Scientist: The target is a type II toxin-antitoxin system RelE/ParE family toxin from the Terrabacteria group: MDKTYNLDILPPAQAELEEIARVHMALSGVQSARRITDKIYDAMEQLMCFPLSGPPIRDDLLSAAGYRYILASKYLIIYRLLGDTIVIYHIAHGATDYPKLLKTSFFE

The starting nanobody, numbered sequentially, is: EVQLVESGGGLVQPGGSLRLSCAASGFIIVFPGMGWFRQAPGQEREFVALINLRKDTIDYEDSAKGRFTISRDNAKNTVYLQMNSLKPEDTGVYFCAAFFTGSVRRGYAAYWGQGTQVTVSS

The two are predicted to dock like this:
Amino acid sequence: MDKTYNLDILPPAQAELEEIARVHMALSGVQSARRITDKIYDAMEQLMCFPLSGPPIRDDLLSAAGYRYILASKYLIIYRLLGDTIVIYHIAHGATDYPKLLKTSFFE
Amino acid sequence: EVQLVESGGGLVQPGGSLRLSCAASGFIIVFPGMGWFRQAPGQEREFVALINLRKDTIDYEDSAKGRFTISRDNAKNTVYLQMNSLKPEDTGVYFCAAFFTGSVRRGYAAYWGQGTQVTVSS
């Protein structure tokens, strides 16, 4: 029963990861950018073994659709388990209105 | 923005060796996967080798195993492909690629280099 899931980082989340690393580089240098990037990747890789470890998102519609989140530092990693794949939709600062972000950027 | 620049290609006789380099600039830090693909005329790009820069794991296509070695120099942000025992079927344009994952499973690279020509011929 030691299933490992696939990981699919969607383009919005890819762009967000690049921006997070860029901000950390500009403010605190390469070591800070590497540390935050590693924390985010470590969290996503843990989902590949424990796909339901993130709590349901706090929005009734999105929770019913299977959206969950996990934390890496101040960032929320918003995802769903679809079949054998962990799909990463967004990597957002914890103060972001992520229900609105999901409904806006995901639909067109 | 990431830029990848390949070098080290050339003309070599069968059995010879070449060492390819891929110099990366920009925010390469977010890409755990870097690797090499090759393309012969009239064919699709095919996988050659990949290194996962976070885990230091390496994957090769079957015909490259034992002949090619992928490696990296973190101080120079450079990935290398040492190619030994070269054969005519290794001829093609060799491209460096960077990936958001440490694998080529999805088949998409975030960035590609311009390519370097390798020709193995008498």
């Amino acid at each position: 029963m030691d299933k490992t899931y696939n990981l699919d980082i969607l383009p919005p989340a890819q762009a967000e990861l690049e921006e997070i690393a860029r901000v950390h580089m500009a403010l605190s240098g390469v070591q800070s950018a590497r540390r935050i990037t590693d924390k985010i990747y470590d969290a996503m890789e843990q989902l590949m073994c424990f796909p339901l470890s993130g709590p349901p998102i706090r929005d009734d519609l999105l929770s019913a659709a299977g959206y969950r989140y996990i934390l890496a530092s101040k960032y929320l990693i918003i995802y769903r388990l679809l079949g054998d794949t962990i799909v990463i939709y967004h990597i957002a600062h914890g103060a972001t209105d992520y229900p609105k972000l999901l409904k806006t950027s995901f639909f067109e | 923005e990431v830029q990848l620049v390949e070098s080290g290609g050339g003309l070599v006789q069968p059995g010879g060796s070449l060492r390819l380099s891929c110099a990366a600039s920009g925010f390469i830090i977010v890409f755990p996967g870097m690797g090499w693909f090759r393309q012969a005329p009239g064919q699709e790009r095919e996988f050659v080798a990949l290194i996962n820069l976070r885990k230091d794991t390496i994957d090769y296509e079957d015909s490259a195993k034992g002949r090619f070695t992928i490696s990296r120099d973190n101080a120079k942000n450079t990935v290398y492909l040492q190619m030994n025992s070269l054969k005519p079927e290794d001829t093609g344009v060799y491209f460096c690629a960077a990936f958001f994952t440490g694998s080529v499973r999805r088949g998409y690279a975030a960035y590609w280099g311009q390519g370097t020509q390798v020709t193995v011929s008498s």

Colleague: Every structure and binding outcome here is a computed prediction, not a measurement.

Scientist: Binder A110, in CDR3, has no steady target contact. Is A110→S expected to keep, gain or lose binding?

Colleague: Likely to keep it. Serine only grazes target Q14, apparently adding little, so the starting nanobody remains the working design.

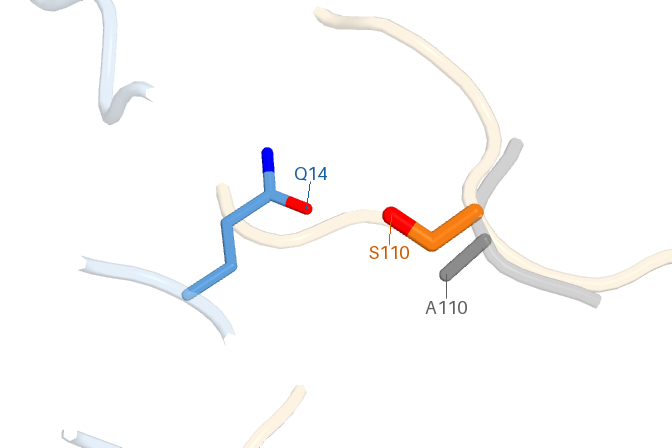
A110→S beside target Q14, with the old side chain gray, the new one orange and the target blue. These views use one predicted model apiece and draw its polar contacts as dashes; the text goes by what most predictions agree on, which may be fewer bonds.

Scientist: R106 in CDR3 brushes target D8. Would R106→P loosen the grip?

Colleague: No, the predicted grip stays about the same. Proline makes no lasting contact, but there seems little to lose. The mutation is set aside.

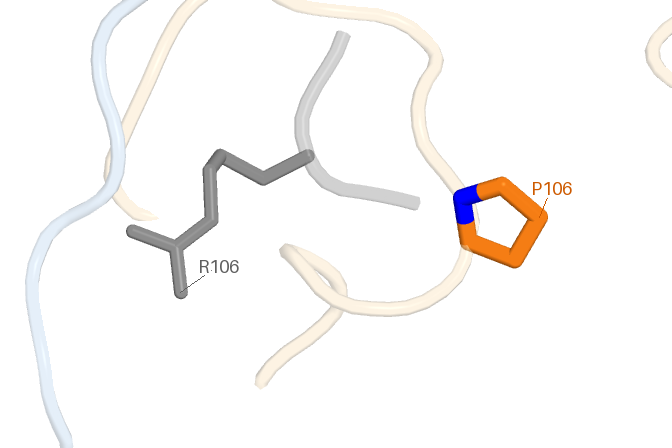
R106→P, with the old binder laid onto the new pose.

Scientist: In CDR3, F100 packs against target Q14, L17 and E18, with a backbone hydrogen bond to Y41, while T101 and R106 skim target L7 and D8. Do F100→L, T101→D and R106→K improve recognition?

Colleague: No, modelled recognition is essentially unaffected, and none is kept. Leucine retains the Y41 bond and meets target I9 and Q14, aspartate still skims L7, and lysine sits free. Binder F31 and Y111 gain packing against target E18, perhaps compensating for the missing ring.

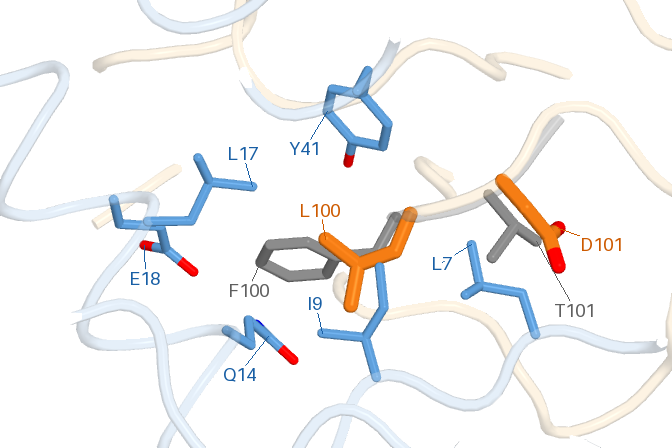
F100→L and T101→D with target L7, I9, Q14, L17, E18 and Y41.

Scientist: F27 in CDR1 rests on target R22 and M25. R54 in CDR2 forms salt bridges with target D38, D42 and E45 and lies against Y41, while binder Y111 grazes target E18. Will binding be less tight after F27→L, R54→H and Y111→E?

Colleague: Yes, it is predicted to be less tight. No reliable pose emerges. Histidine, shorter and mostly neutral, may suit that acidic patch poorly, though any of the mutations could contribute.

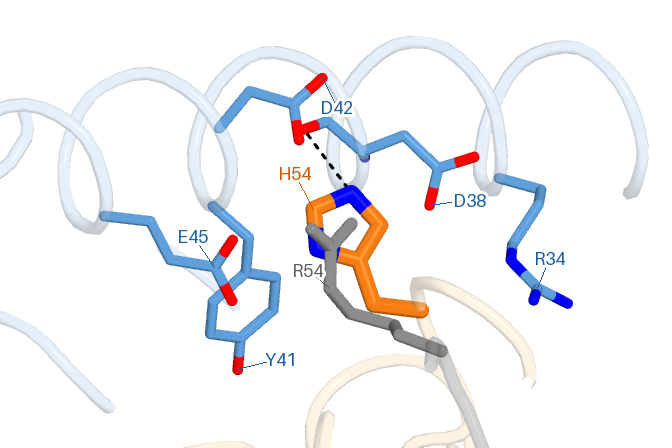
R54→H with target R34, D38, Y41, D42 and E45.

Scientist: In CDR1, I29 touches target A33 and R34, and P32 touches target Y41. S103 in CDR3 has no steady partner. Sort I29→G, P32→V and S103→R together: stronger binder, weaker binder or no change?

Colleague: A far stronger predicted binder, and the new working design. The pose shifts: glycine skims target T37 and Y41, valine packs against Y41, and arginine has no stable contact. Binder F27 trades target R22 for A33, R34 and T37, while binder K55 loses its bridge to target E45. Removing bulk at 29 may let CDR1 settle differently against the helix, but no mutation is isolated.

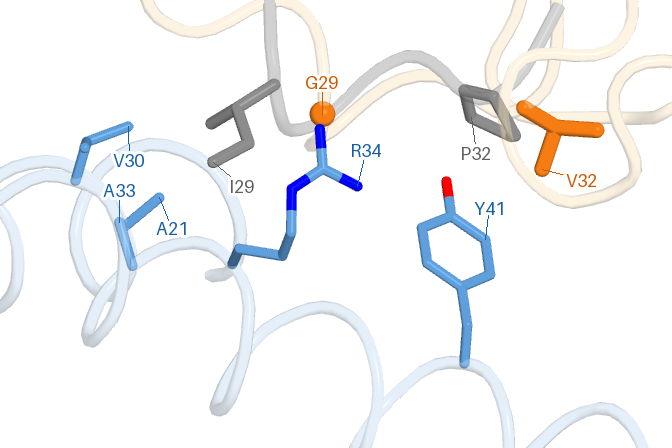
I29→G and P32→V with target A21, V30, A33, R34 and Y41.

Scientist: G102 in CDR3 makes no lasting contact. Should I expect G102→T to keep, gain or lose binding?

Colleague: Likely to gain it, so the working design takes it. The contacts don't explain why: threonine has no steady partner either, and binder F100 loses packing against target L17. Binder R72 does move away from target R34, possibly easing repulsion.

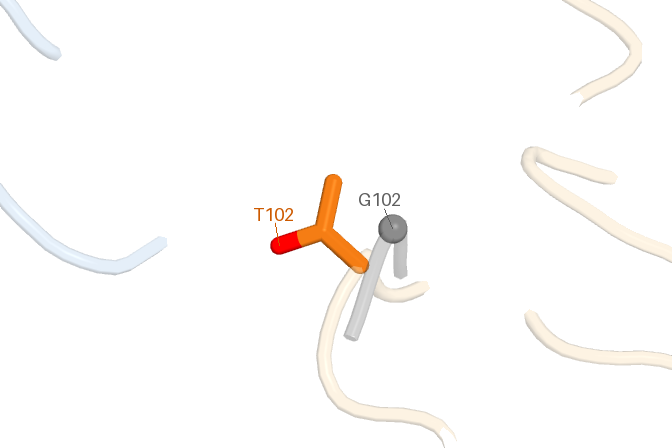
G102→T, with no target residue close enough to draw.

Scientist: Neither K55 in CDR2 nor R106 now holds the target. Would K55→R with R106→P lose grip?

Colleague: No, the predicted grip tightens, and both are carried forward. R55 bridges to target E45, while binder R54 gives up its bridges to D42 and E45. Binder T102 now packs against target L7, and binder R103 hydrogen-bonds to target T85. Arginine's reach may help, or proline, still without a partner, may shape CDR3.

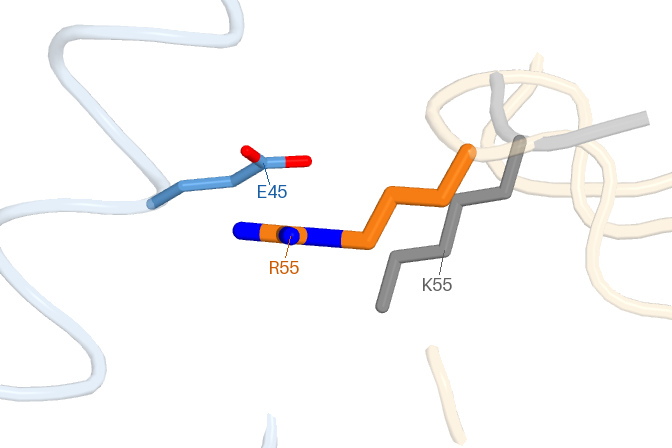
K55→R with target E45.

Scientist: Binder R54 still bridges to target D38 and leans on Y41 and E45. Will the target be bound less tightly after R54→S?

Colleague: Yes, far less tightly in the prediction. There is no dependable pose, but serine presumably lacks the charge and length this acidic helix favors.

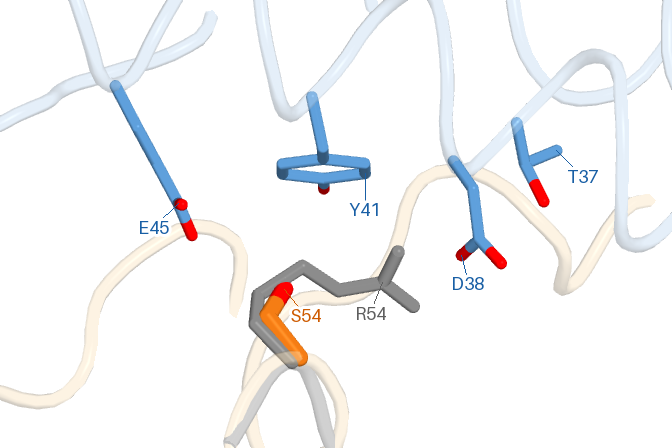
R54→S laid onto the earlier design's pose, with target T37, D38, Y41 and E45.

Scientist: Binder R55 pairs with target E45. Binder F100 bonds backbone to backbone with target I9 and packs against I9, Q14 and E18. Binder R103 touches target N6, bridges to D84 and hydrogen-bonds to T85. Is a mutant with R55→A, F100→N and R103→L stronger, weaker or unchanged?

Colleague: Far weaker, as computed. Alanine loses E45, asparagine keeps just the backbone bond and Q14, and leucine keeps only N6. Binder R54 regains its bridges to target D42 and E45, apparently too little to offset the lost charges and packing.

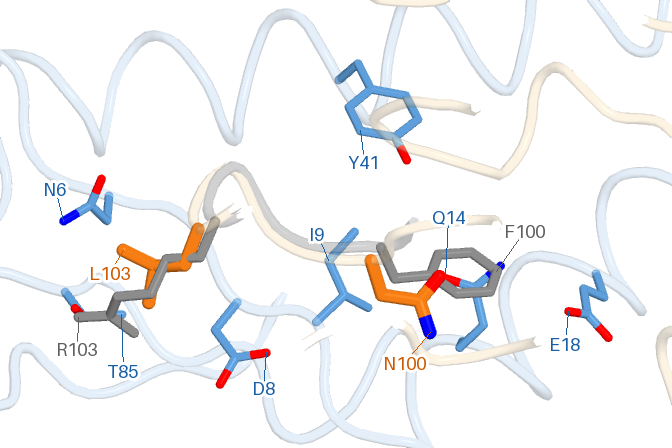
F100→N and R103→L with target N6, D8, I9, Q14, E18, Y41 and T85.

Scientist: Binder G29 skims target T37 and Y41, while binder R54 and F100 hold target D38 and I9. Are G29→S, R54→K and F100→P together expected to keep, gain or lose binding?

Colleague: Likely to lose a great deal. No trustworthy pose is found. Proline lacks the amide hydrogen used in backbone pairing, so it may disturb the bond to I9, but the other mutations could matter too.

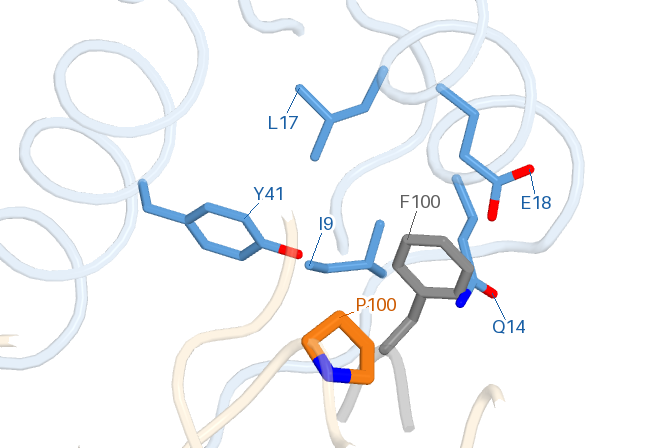
F100→P with target I9, Q14, L17, E18 and Y41.

Scientist: Would R103→G alone, removing the side chain that meets target N6, D84 and T85, loosen the grip?

Colleague: Yes, the modelled grip loosens. Glycine holds none of them, and hydrogen bonds from binder V32, F100 and T101 to target Y41, I9 and L7 also disappear. The arginine may anchor more than its own position.

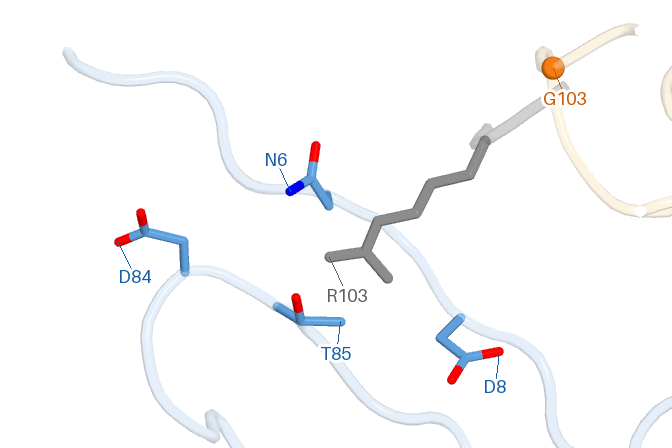
R103→G with target N6, D8, D84 and T85.

Scientist: F31 in CDR1 only brushes target E18 and Y41. Does F31→L improve recognition?

Colleague: No, predicted recognition worsens sharply. Leucine still grazes Y41, but binder V32 and F100 lose their backbone bonds to target Y41 and I9. The ring may brace the binding loops despite touching so little of the target.

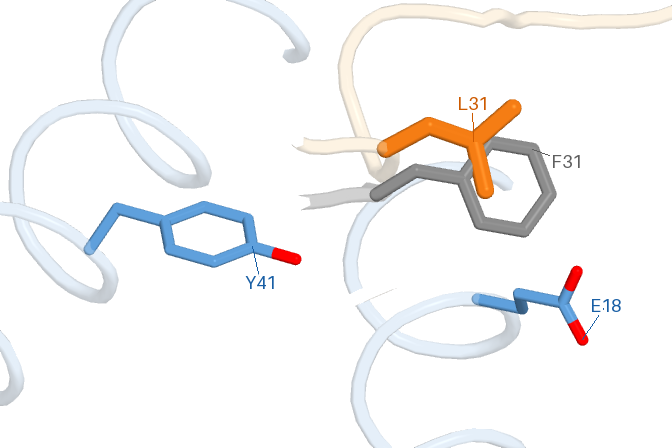
F31→L with target E18 and Y41.

Scientist: Binder G29 lies lightly against target T37 and Y41. Binder V30 packs against target L17 and E18, with a backbone bond to Y41. Will binding be less tight after G29→L and V30→I?

Colleague: Yes, it is expected to be far less tight. Leucine meets target R34 and T37, and isoleucine swaps L17 for T37. Binder F27 loses target V30, R34 and T37 and returns to R22, suggesting that added bulk displaces it.

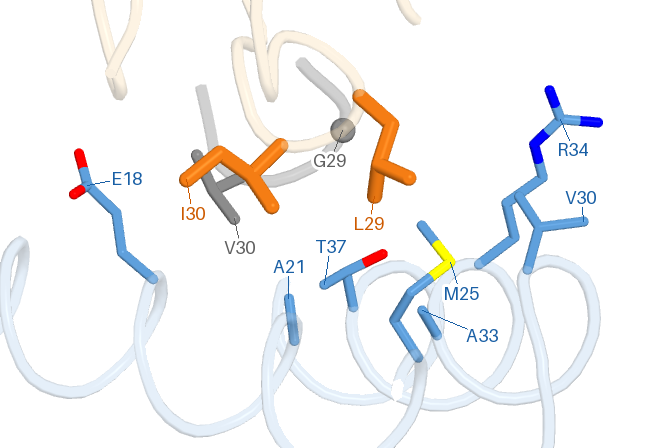
G29→L and V30→I with target E18, A21, M25, V30, A33, R34 and T37.

Scientist: Binder T101 hydrogen-bonds to the backbone of target L7 and rests on D8. Where does T101→S fall: stronger, weaker or no change?

Colleague: Stronger in the prediction, and it joins the working design. Serine keeps those contacts and adds a hydrogen bond to D8. Without threonine's methyl group, the hydroxyl may orient more freely against the strand.

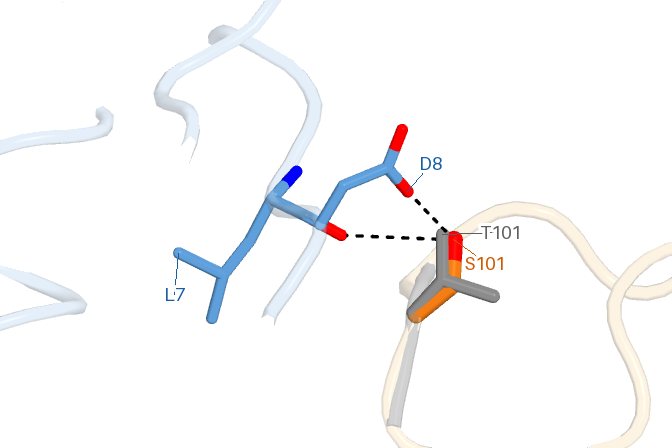
T101→S with target L7 and D8.

Scientist: Binder F100 sits against target I9, Q14 and E18, binder R103 engages target N6, D84 and T85, and binder Y111 now hydrogen-bonds to target E18. Would F100→Y, R103→Y and Y111→F keep, gain or lose binding?

Colleague: Likely to lose it heavily. Y100 adds a hydrogen bond to E18, while F111 loses its own. Y103 retains N6 and T85 but cannot form the D84 salt bridge. That lost charge is a plausible cause, though not isolated here.

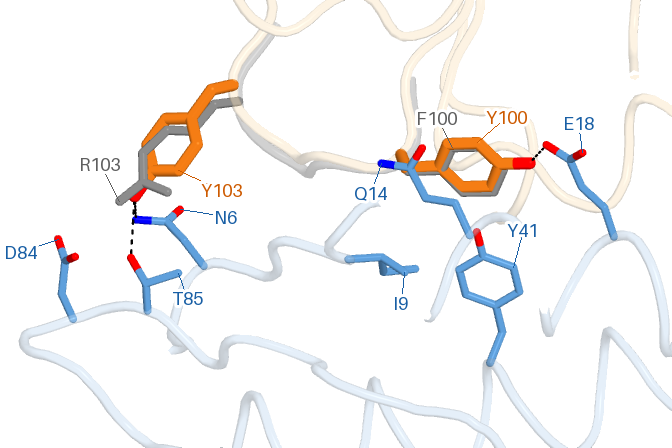
F100→Y and R103→Y with target N6, I9, Q14, E18, Y41, D84 and T85.

Scientist: Binder G29 grazes target T37 and Y41, I58 in CDR2 has no steady partner, and F100 pairs with target I9. Do G29→F, I58→T and F100→Y improve recognition?

Colleague: No, computed recognition is far worse. F29 spreads over target A21, M25, A33, R34 and T37, while binder F27 loses target V30, A33 and R34. T58 stays free, and Y100 bonds to target E18 but loses I9. The new contacts may come at the expense of more useful ones.

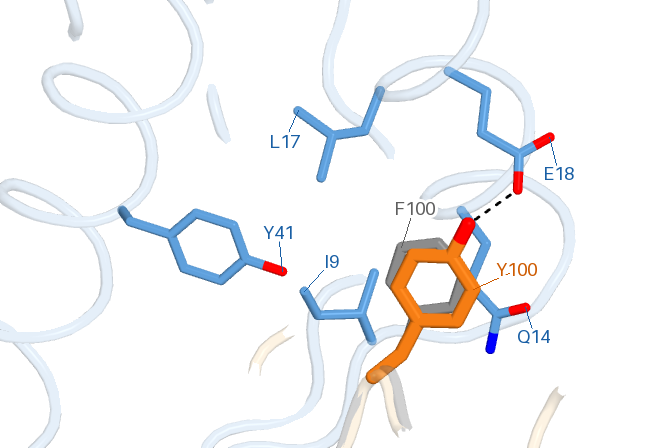
F100→Y with target I9, Q14, L17, E18 and Y41.

Scientist: With S101 in place, binder R103 still holds target N6, D84 and T85. Will the target be bound less tightly after R103→G now?

Colleague: Yes, far less tightly, as modelled. Those contacts vanish, along with the backbone bonds of binder V32 and F100 and the packing of S101 against target D8. Serine apparently cannot make up for the missing anchor.

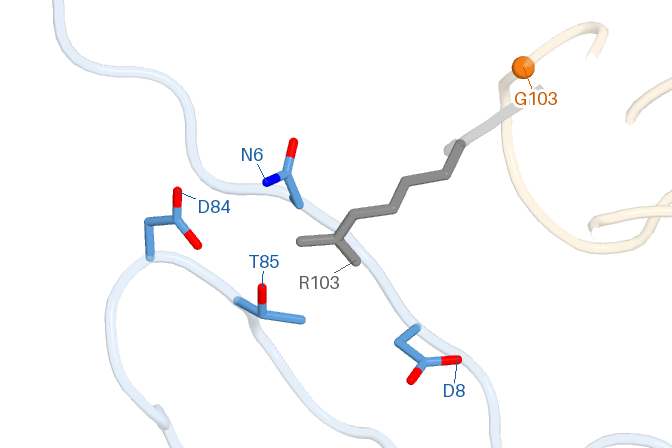
R103→G with target N6, D8, D84 and T85.

Scientist: Which design is best overall?

Colleague: The working design with I29→G, P32→V, K55→R, T101→S, G102→T, S103→R and R106→P, predicted to bind far better than the start: EVQLVESGGGLVQPGGSLRLSCAASGFIGVFVGMGWFRQAPGQEREFVALINLRRDTIDYEDSAKGRFTISRDNAKNTVYLQMNSLKPEDTGVYFCAAFFSTRVRPGYAAYWGQGTQVTVSS

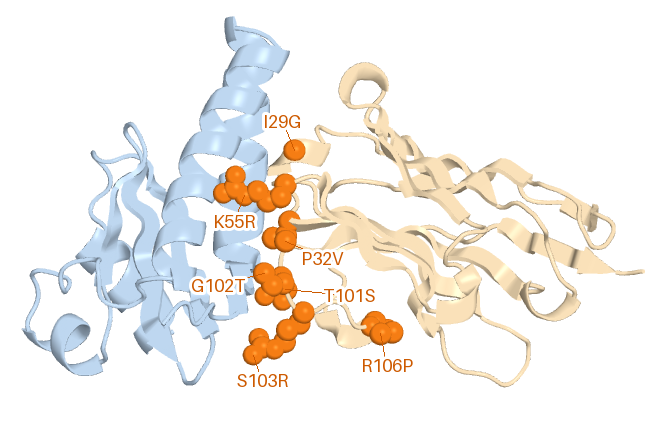
The final complex, with the target pale blue, the binder pale orange and the mutated side chains as orange spheres.

Scientist: What does this target want from a binder?

Colleague: Along its helices, the predictions favor hydrophobic packing from binder F27, V30 and V32, probably with glycine at 29 to leave room and phenylalanine at 31 for support. Arginines at 54 and 55 complement target D38 and E45, and binder Y111 offers a hydroxyl to target E18.

Along the target's N6 to I9 strand, they favor backbone pairing with CDR3: a hydrophobic residue at 100, small hydroxyl side chains at 101 and 102, and arginine at 103 reaching target D84 and T85.

Single mutations argue against stripping the arginine from binder position 54 or 103, or the ring from 31. Bulk at 29 and polar residues or proline at 100 also look unfavorable, though that evidence comes only from combined mutations.